Mutations in a nanobody designed against an archaeal PadR family transcriptional regulator

The site on this PadR family regulator posed a mixed chemical problem. Aromatic and aliphatic side chains on a helical face lay beside lysines and arginines, so a binder had to cover nonpolar surface while accommodating hydroxyl groups and positive charge. All structures and changes in binding described here came from computation, not experiment.

Target sequence: MFNEGKEKPLRRLKRKTTVENLWIYILKLLSEKPMYAYQLNRDIRDRFGFEIGSVSAYIVLYKLKNSGYVDIEWRNEGRPRKYYRITGSGRRLLKEGRAYMKKLIKMLE

Starting nanobody sequence: QVQLVESGGGVVQAGGSLRLSCAASGSLSNYILMAWYRQAPGNVRRLVAAIFVDETDGNYEDSVRGRFTISRDNAENTVSLQMNSLKPEDTAIYYCNVVLDLGGRVSYRGSWGQGTQVTVSS

The two are predicted to dock like this:
């Protein structure tokens, strides 16, 4: 709380638009292909250049699944592995999220 | 606050098995996820396995997949980690923790406990 009050404005903006809104980055990755949770954790760092907690993707996936934005697809890779797949509702949310970010940038121009 | 106590560690030969247990001493009414972590000497604590409140199958780090099984007992508020085909590189202190859904916000509950030592000799 008080440490956040000492945070520089740009650093706060970066945090609020990345780790604290991880859902949009997860939906973006899942819009390209189904993925398992450990893969998402790694790919967030590699693709978008920011770090997340070891269970952060799991938590967000749970919430997205329960809200109908992703569902589960089991694949046999010698043994069953749980893959997450974006739904039609998830694709609409991703589109809406991107549109909102574009709107904010436009308003600041 | 929820207190979590790990048990079941010990010294075992490579190829052997151990079953770890994690008992909660408080209410877990709003948990989303229970997880096992491990910390080898000189390394950071890493996630090993996790299980969601509404699922019976776990999620695993690649190095333990097929050898470790996470399970939970909702009636006893416990989570277990069955570890088979143990290797020397599995040597670590093992910790459990939970993730809670507090009114739409996600938060860890409780502090890290002392853990339970697992030592796998060759």

Residues were numbered sequentially along each chain, without an antibody numbering scheme. In the starting model, the binder's CDR2 lay against target Tyr58, Tyr62 and Trp74 and formed salt bridges with Lys65 and Lys82. CDR3 reached target Val55, Ile59 and Lys63, and the framework also touched the target. Each round was built on and compared with the baseline, the best design up to that point.

(1) Applied to the baseline, G104P was predicted to be binding-neutral. The backbone of Gly104 in CDR3 had hydrogen-bonded to target Lys63, which proline only grazed. Binder Asp101 formed a salt bridge with that lysine and Ile32 reached target Ile59, possibly offsetting the loss. The mutation was not kept.

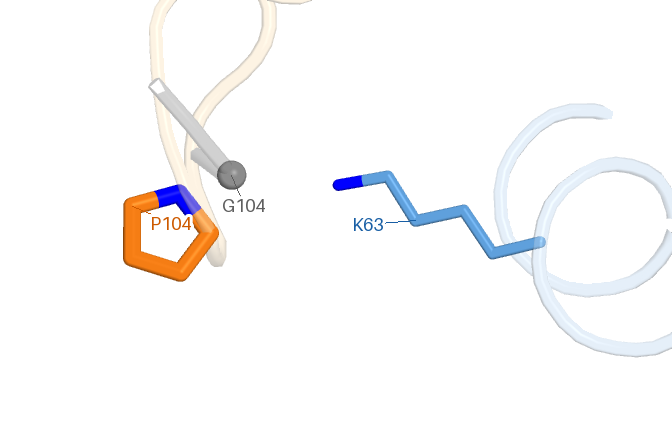
G104P beside target Lys63, with the old side chain in gray, the new one in orange and target residues in blue. The close-ups each come from a single predicted structure, whose polar contacts are dashed; the text counts only contacts that most of the models share.

(2) As for Y108F, it made little difference to predicted binding. Tyr108 in CDR3 had rested on target Val55, whereas phenylalanine, lacking the hydroxyl, made no lasting contact. That interaction apparently contributed little in this pose, and tyrosine was retained.

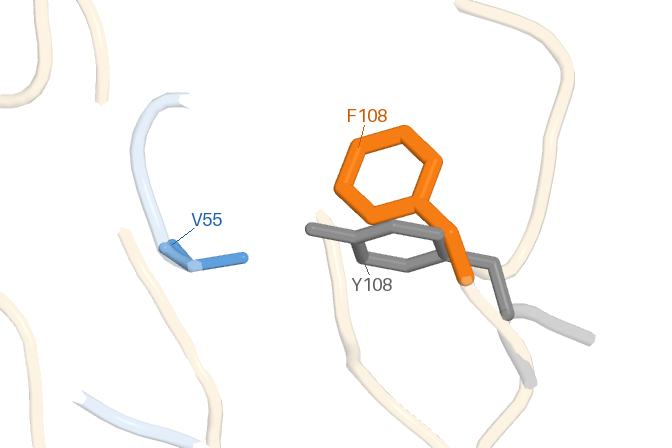
Y108F with target Val55.

(3) Following D57W, the binder was expected to bind about as strongly as before. Asp57 in CDR2 had touched target Trp74, and the larger indole covered Pro80 as well. However, binder Val53 left target Tyr62, and Glu55 lost its salt bridge to Lys65. These changes may have cancelled out, and the baseline stood.

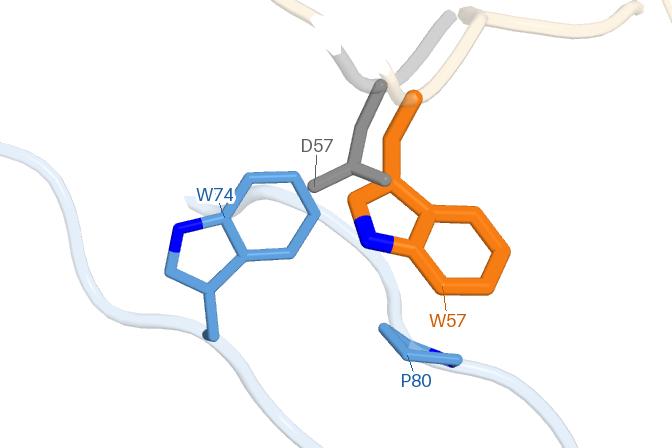
D57W with target Trp74 and Pro80.

(4) On assessment, R105L seemed binding-neutral in the model. Arg105 in CDR3 had no steady partner, while leucine lay against target Lys63, which also engaged binder Asp101 and the Ser107 backbone. Binder Tyr108 moved from target Val55 to Ile59, which Val106 released. The loop appeared to trade contacts without net benefit, and the mutation was dropped.

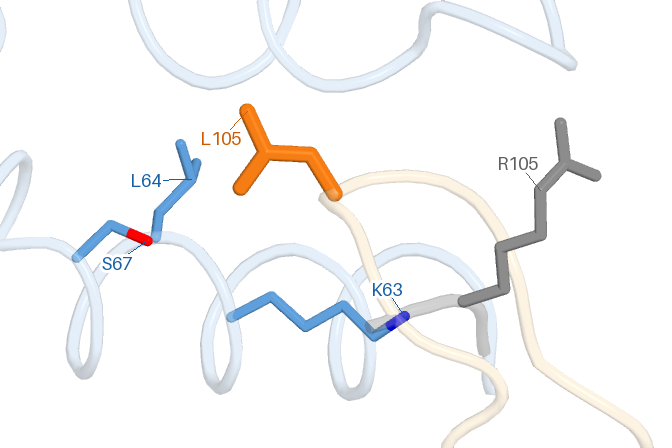
R105L with target Lys63, Leu64 and Ser67, with the old binder laid onto the new pose.

(5) The sequence containing A50V was predicted to bind much more tightly. Ala50 in CDR2 had made no stable contact, but valine reached the ring of target Tyr58. Binder Leu33 also settled on that ring and Asn59 hydrogen-bonded to target Tyr84, although Tyr108 left Val55. The added methyl groups probably filled a nonpolar gap beside Tyr58. This design became the baseline.

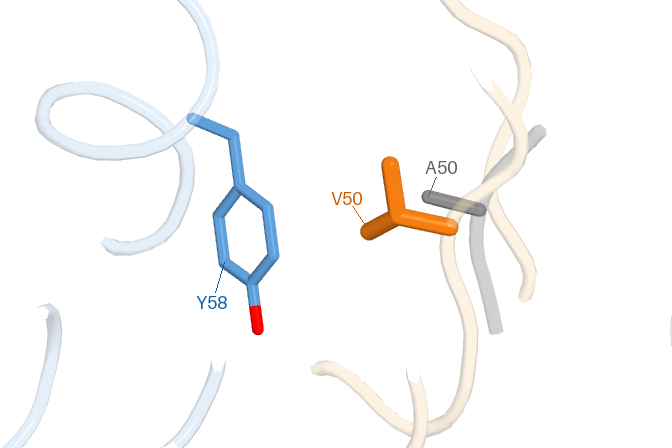
A50V with target Tyr58.

(6) Introduced into the new baseline, V50T disfavored predicted binding. Threonine still lay against target Tyr58, and no other contact changed. Because it resembles valine in shape but replaces a methyl with a hydroxyl, the likely cost was burying a polar group against the ring. Val50 was retained.

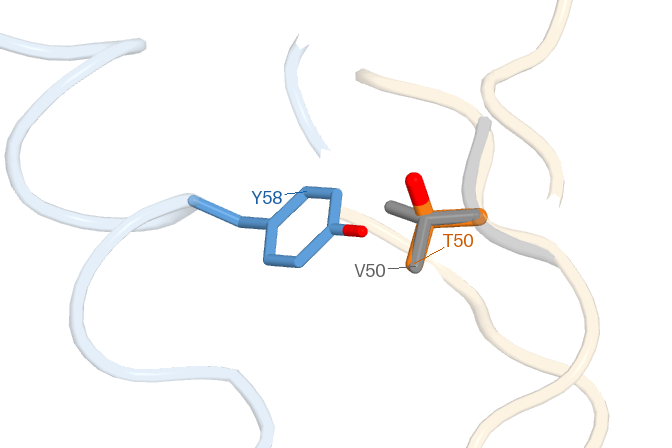
V50T with target Tyr58.

(7) Turning to L33T + E55L + R109K, the combination severely hurt predicted binding. In CDR1, Leu33 had contacted target Tyr58, whereas threonine merely brushed Ile59. In CDR2, leucine touched target Tyr62 but gave up Glu55's salt bridges to Lys65 and Lys82 and its hydrogen bond to Tyr84. Lys109 in CDR3 lost arginine's faint contact with target Val55. Binder Asp57 and Asn59 also lost their hold on the target's strands. Weakening of this polar network was a plausible cause, but no mutation was isolated, and all were discarded.

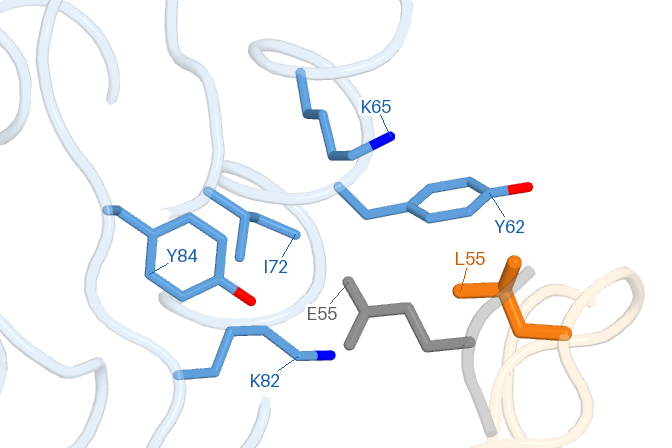
E55L with target Tyr62, Lys65, Ile72, Lys82 and Tyr84.

(8) After D57E + N59D + R105W, the binder was modelled as binding more strongly. In CDR2, Glu57 stayed on target Trp74 but lost the backbone hydrogen bond to Lys82. Asp59 hydrogen-bonded to target Tyr58, giving up asparagine's contacts with Ala37 and Tyr84. In CDR3, Trp105 covered target Lys63 and Leu64, replacing an unengaged arginine near positive charge. The framework gained contacts with target Ser54 and Arg79, while binder Leu33 left Tyr58 and Glu55 left Lys65. Credit could not be divided from this round, and all three mutations entered the baseline.

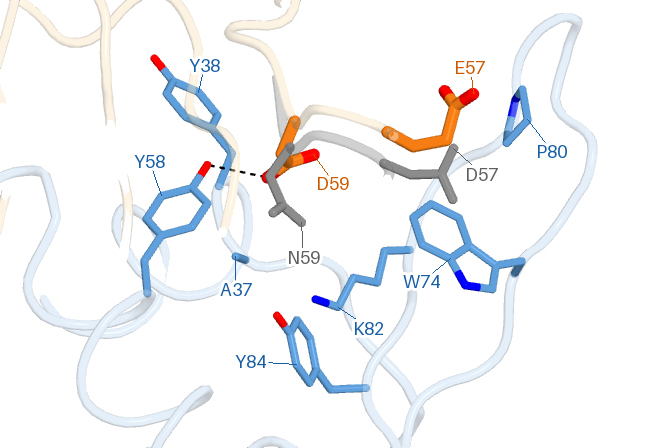
N59D and D57E with target residues including Tyr58, Trp74, Lys82 and Tyr84.

(9) On evaluation, G110S seemed to help binding in the model. Neither glycine nor serine at this CDR3 position steadily touched the target, so direct contacts did not explain the result. Serine may have restrained the loop. Elsewhere, binder Asp54 exchanged its salt bridge with target Lys65 for a hydrogen bond and packing with Tyr62, which Val53 released, and Leu33 met target Val55. The mutation was carried forward.

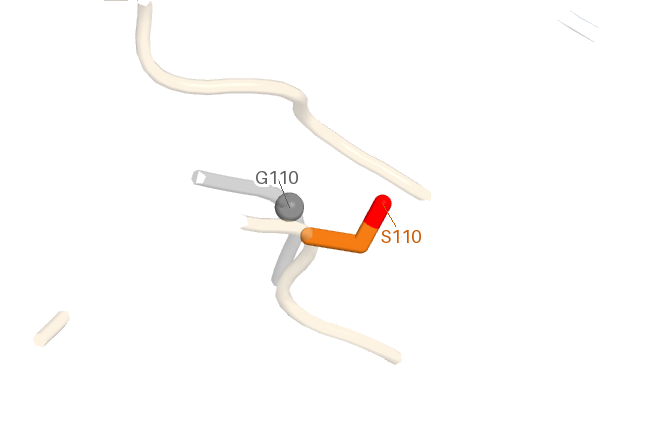
G110S, with no target residue close enough to be drawn.

(10) The sequence containing V53K was predicted to bind with essentially unchanged tightness. Valine and lysine alike only skimmed target Tyr62, suggesting that this CDR2 position was peripheral enough to tolerate a charge. A hydrogen bond from framework Thr69 to target Arg79 brought no evident benefit, and Val53 remained.

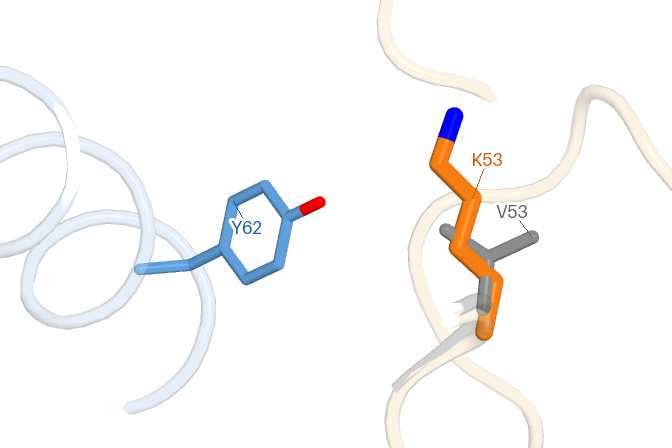
V53K with target Tyr62.

(11) Applied to the baseline, V106L was computed to disfavor binding. Both residues at this CDR3 position packed against target Glu20. With leucine, however, binder Trp105 lost target Val60 and gained Tyr69, while Asp54 returned from target Tyr62 to Lys65. The longer side chain may have displaced the loop, and it was rejected.

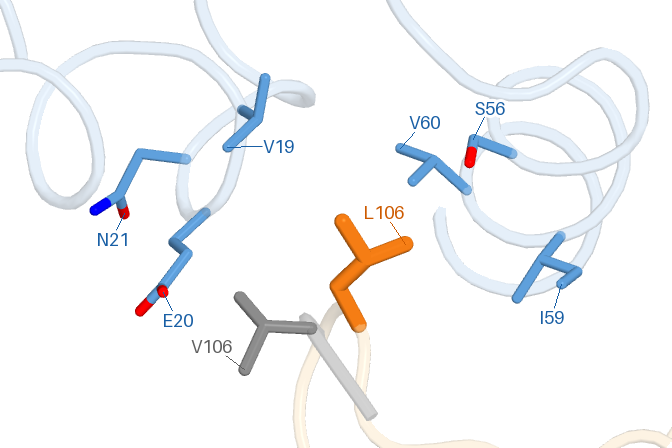
V106L with target residues including Glu20, Ser56, Ile59 and Val60.

(12) As for F52L + V99N + V106W, the set hurt predicted binding. Phe52 in CDR2 had spanned target Tyr58 and Tyr62, but leucine held only Tyr62. In CDR3, Asn99 preserved valine's contact with target Ile59, and Trp106 moved from Glu20 to Trp23. Binder Leu47 left target Tyr58, Glu57 left Trp74, and Asp54 lost its hydrogen bond to Tyr62. Poorer coverage of the aromatic residues may have been responsible. None of the mutations was kept.

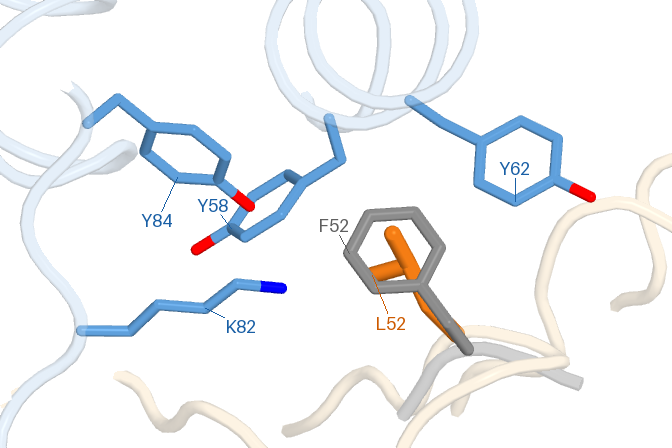
F52L with target Tyr58, Tyr62, Lys82 and Tyr84.

(13) Following F52L alone, the binder was expected to bind about as well as the baseline. Leucine made only glancing contact with the two target tyrosines that phenylalanine had covered. Hydrogen bonds from binder Asp54 to target Tyr62 and from Tyr108 to Ser56 disappeared, but Asp54 and Glu55 both paired with target Lys65, perhaps compensating. The ring thus appeared dispensable, although Phe52 stayed in the baseline.

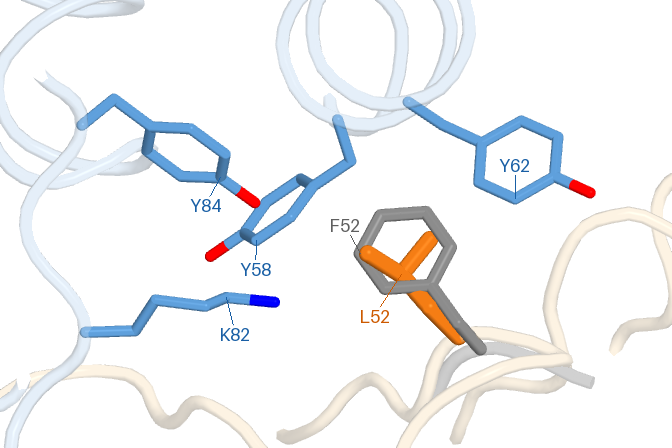
F52L as a single mutation, with target Tyr58, Tyr62, Lys82 and Tyr84.

(14) On assessment, L33I + D101Y + G103A seemed to hurt binding in the model. Isoleucine shifted this CDR1 contact from target Val55 to Tyr58 and Ile59. In CDR3, Tyr101 replaced a salt bridge to target Lys63 with a hydrogen bond and packing, and Ala103 lost glycine's marginal contact with that lysine. Binder Asp54 also left target Tyr62. Losing the charge pair may have mattered, but it was not tested separately. The baseline was unchanged.

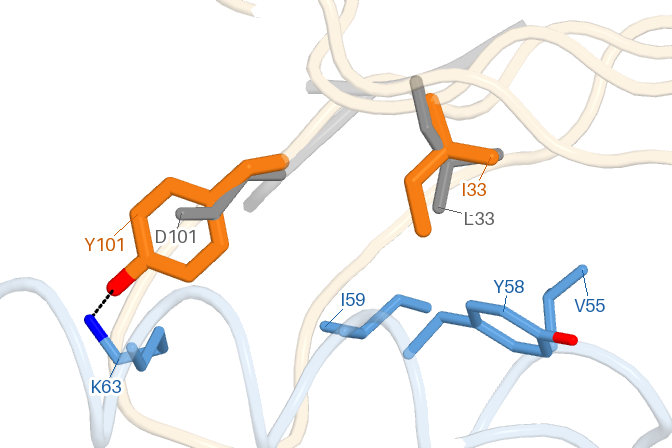
L33I and D101Y with target Val55, Tyr58, Ile59 and Lys63.

(15) The sequence containing V99N bound about as tightly as the baseline in the prediction. Val99 had packed against target Ile59, whereas asparagine barely reached it or Val55. Binder Ile32 gained contact with Ile59, possibly making up the difference, while Trp105 lost target Val60. Since F52L was also neutral alone, the decline in round 12 probably arose from V106W or from the combination. Val99 was retained.

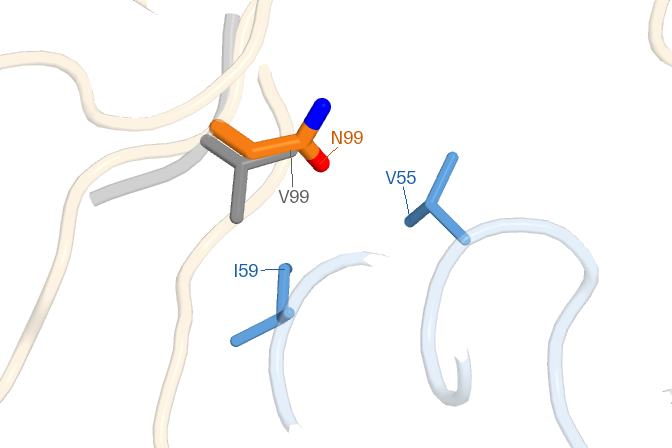
V99N with target Val55 and Ile59.

(16) Introduced into the baseline, V99L disfavored predicted binding. Leucine added target Val55 to the existing Ile59 contact, but framework Leu47 lost Val55, Tyr37 lost target Ser54, and Asp54 lost its hydrogen bond to Tyr62. Given that the more compact asparagine was tolerated, crowding seemed the likeliest explanation. The mutation was not adopted.

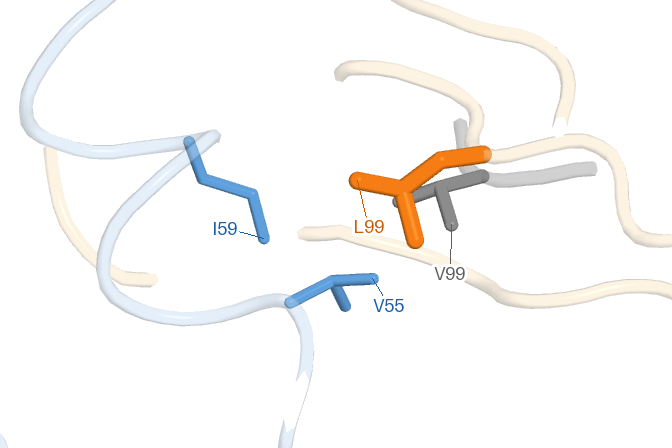
V99L with target Val55 and Ile59.

(17) Turning to E55F + G104Q + V106N, the combination greatly weakened predicted binding. In CDR2, Phe55 lay against target Lys65, Ile72 and Lys82 but could not replace glutamate's salt bridge to Lys82. In CDR3, Gln104 preserved the backbone hydrogen bond to target Lys63, and Asn106 exchanged packing on Glu20 for a hydrogen bond to its backbone. Binder Asp54 left target Tyr62, and Trp105 left Val60. As in round 7, removal of Glu55 was a suspected but unisolated cause, and the set was discarded.

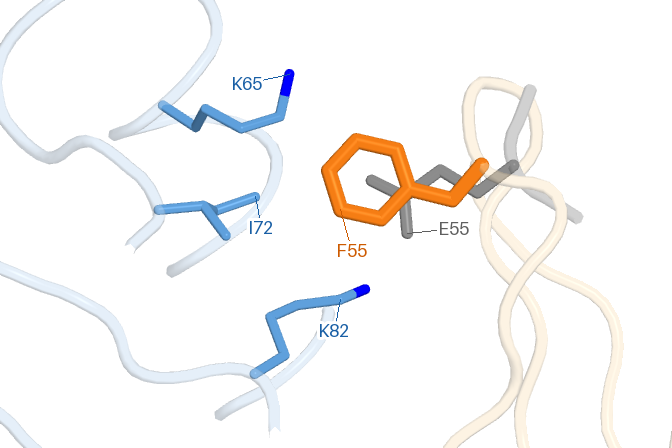
E55F with target Lys65, Ile72 and Lys82.

(18) After D59N, the binder was predicted to bind more weakly. Restoring the original asparagine preserved packing on target Tyr58 but removed the hydrogen bond to it. Binder Asp54 and Tyr108 also lost hydrogen bonds to target Tyr62 and Ser56. Aspartate, a stronger acceptor for a tyrosine hydroxyl, therefore probably contributed to the gain in round 8, and it was retained.

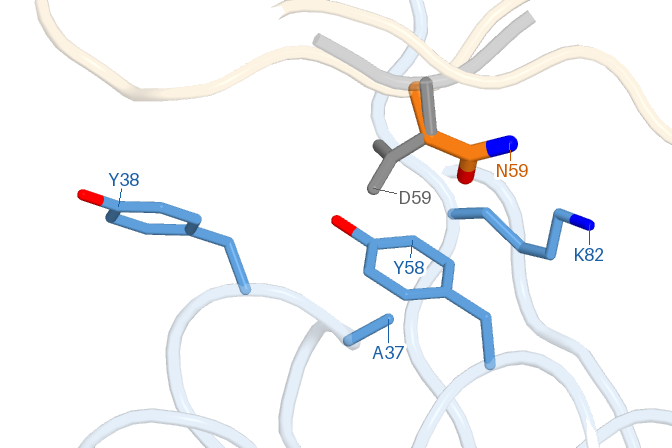
D59N with target Ala37, Tyr38, Tyr58 and Lys82.

The best design overall came from round 9 and carried A50V + D57E + N59D + R105W + G110S. Its interface was modelled with confidence, and it was predicted to bind far better than the starting nanobody.

Final nanobody sequence: QVQLVESGGGVVQAGGSLRLSCAASGSLSNYILMAWYRQAPGNVRRLVAVIFVDETEGDYEDSVRGRFTISRDNAENTVSLQMNSLKPEDTAIYYCNVVLDLGGWVSYRSSWGQGTQVTVSS

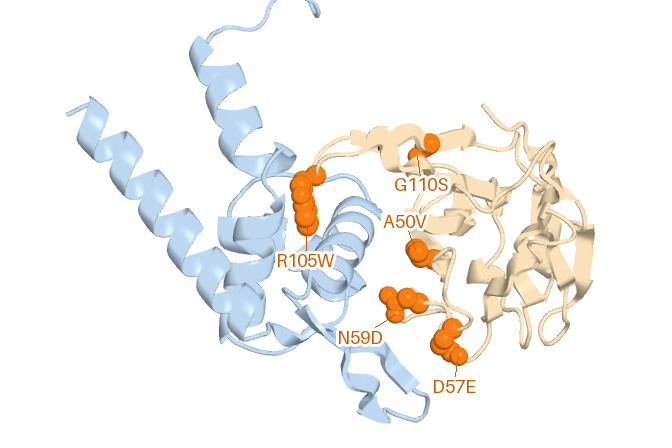
The final complex, with the target in pale blue, the binder in pale orange and side chains differing from the start as orange spheres.

The predictions favored a binder that engaged target Tyr58 in two ways, with nonpolar valine at binder position 50 against the ring and aspartate at 59 as a hydrogen-bond partner. Binder Leu47 and Phe52 surrounded this center, although leucine was tolerated at 52. Compact side chains were preferred at CDR3 positions 99 and 106, facing target Ile59 and Glu20, and serine outperformed glycine at 110 without touching the target.

At the edges, the favored design placed Glu55, Asp62 and Asp101 opposite target Lys82, Arg81 and Lys63, respectively, with Glu57 on Trp74 and Trp105 over Val60, Lys63 and Leu64. None of these assignments was shown to help in isolation. Binder Asp54 hydrogen-bonded to target Tyr62, a bond missing from every weaker variant of this design but also from one neutral variant. The predictions argued against threonine or alanine at binder position 50, asparagine at 59, leucine at 99 or 106 and, less certainly, replacing Glu55 with a hydrophobic residue.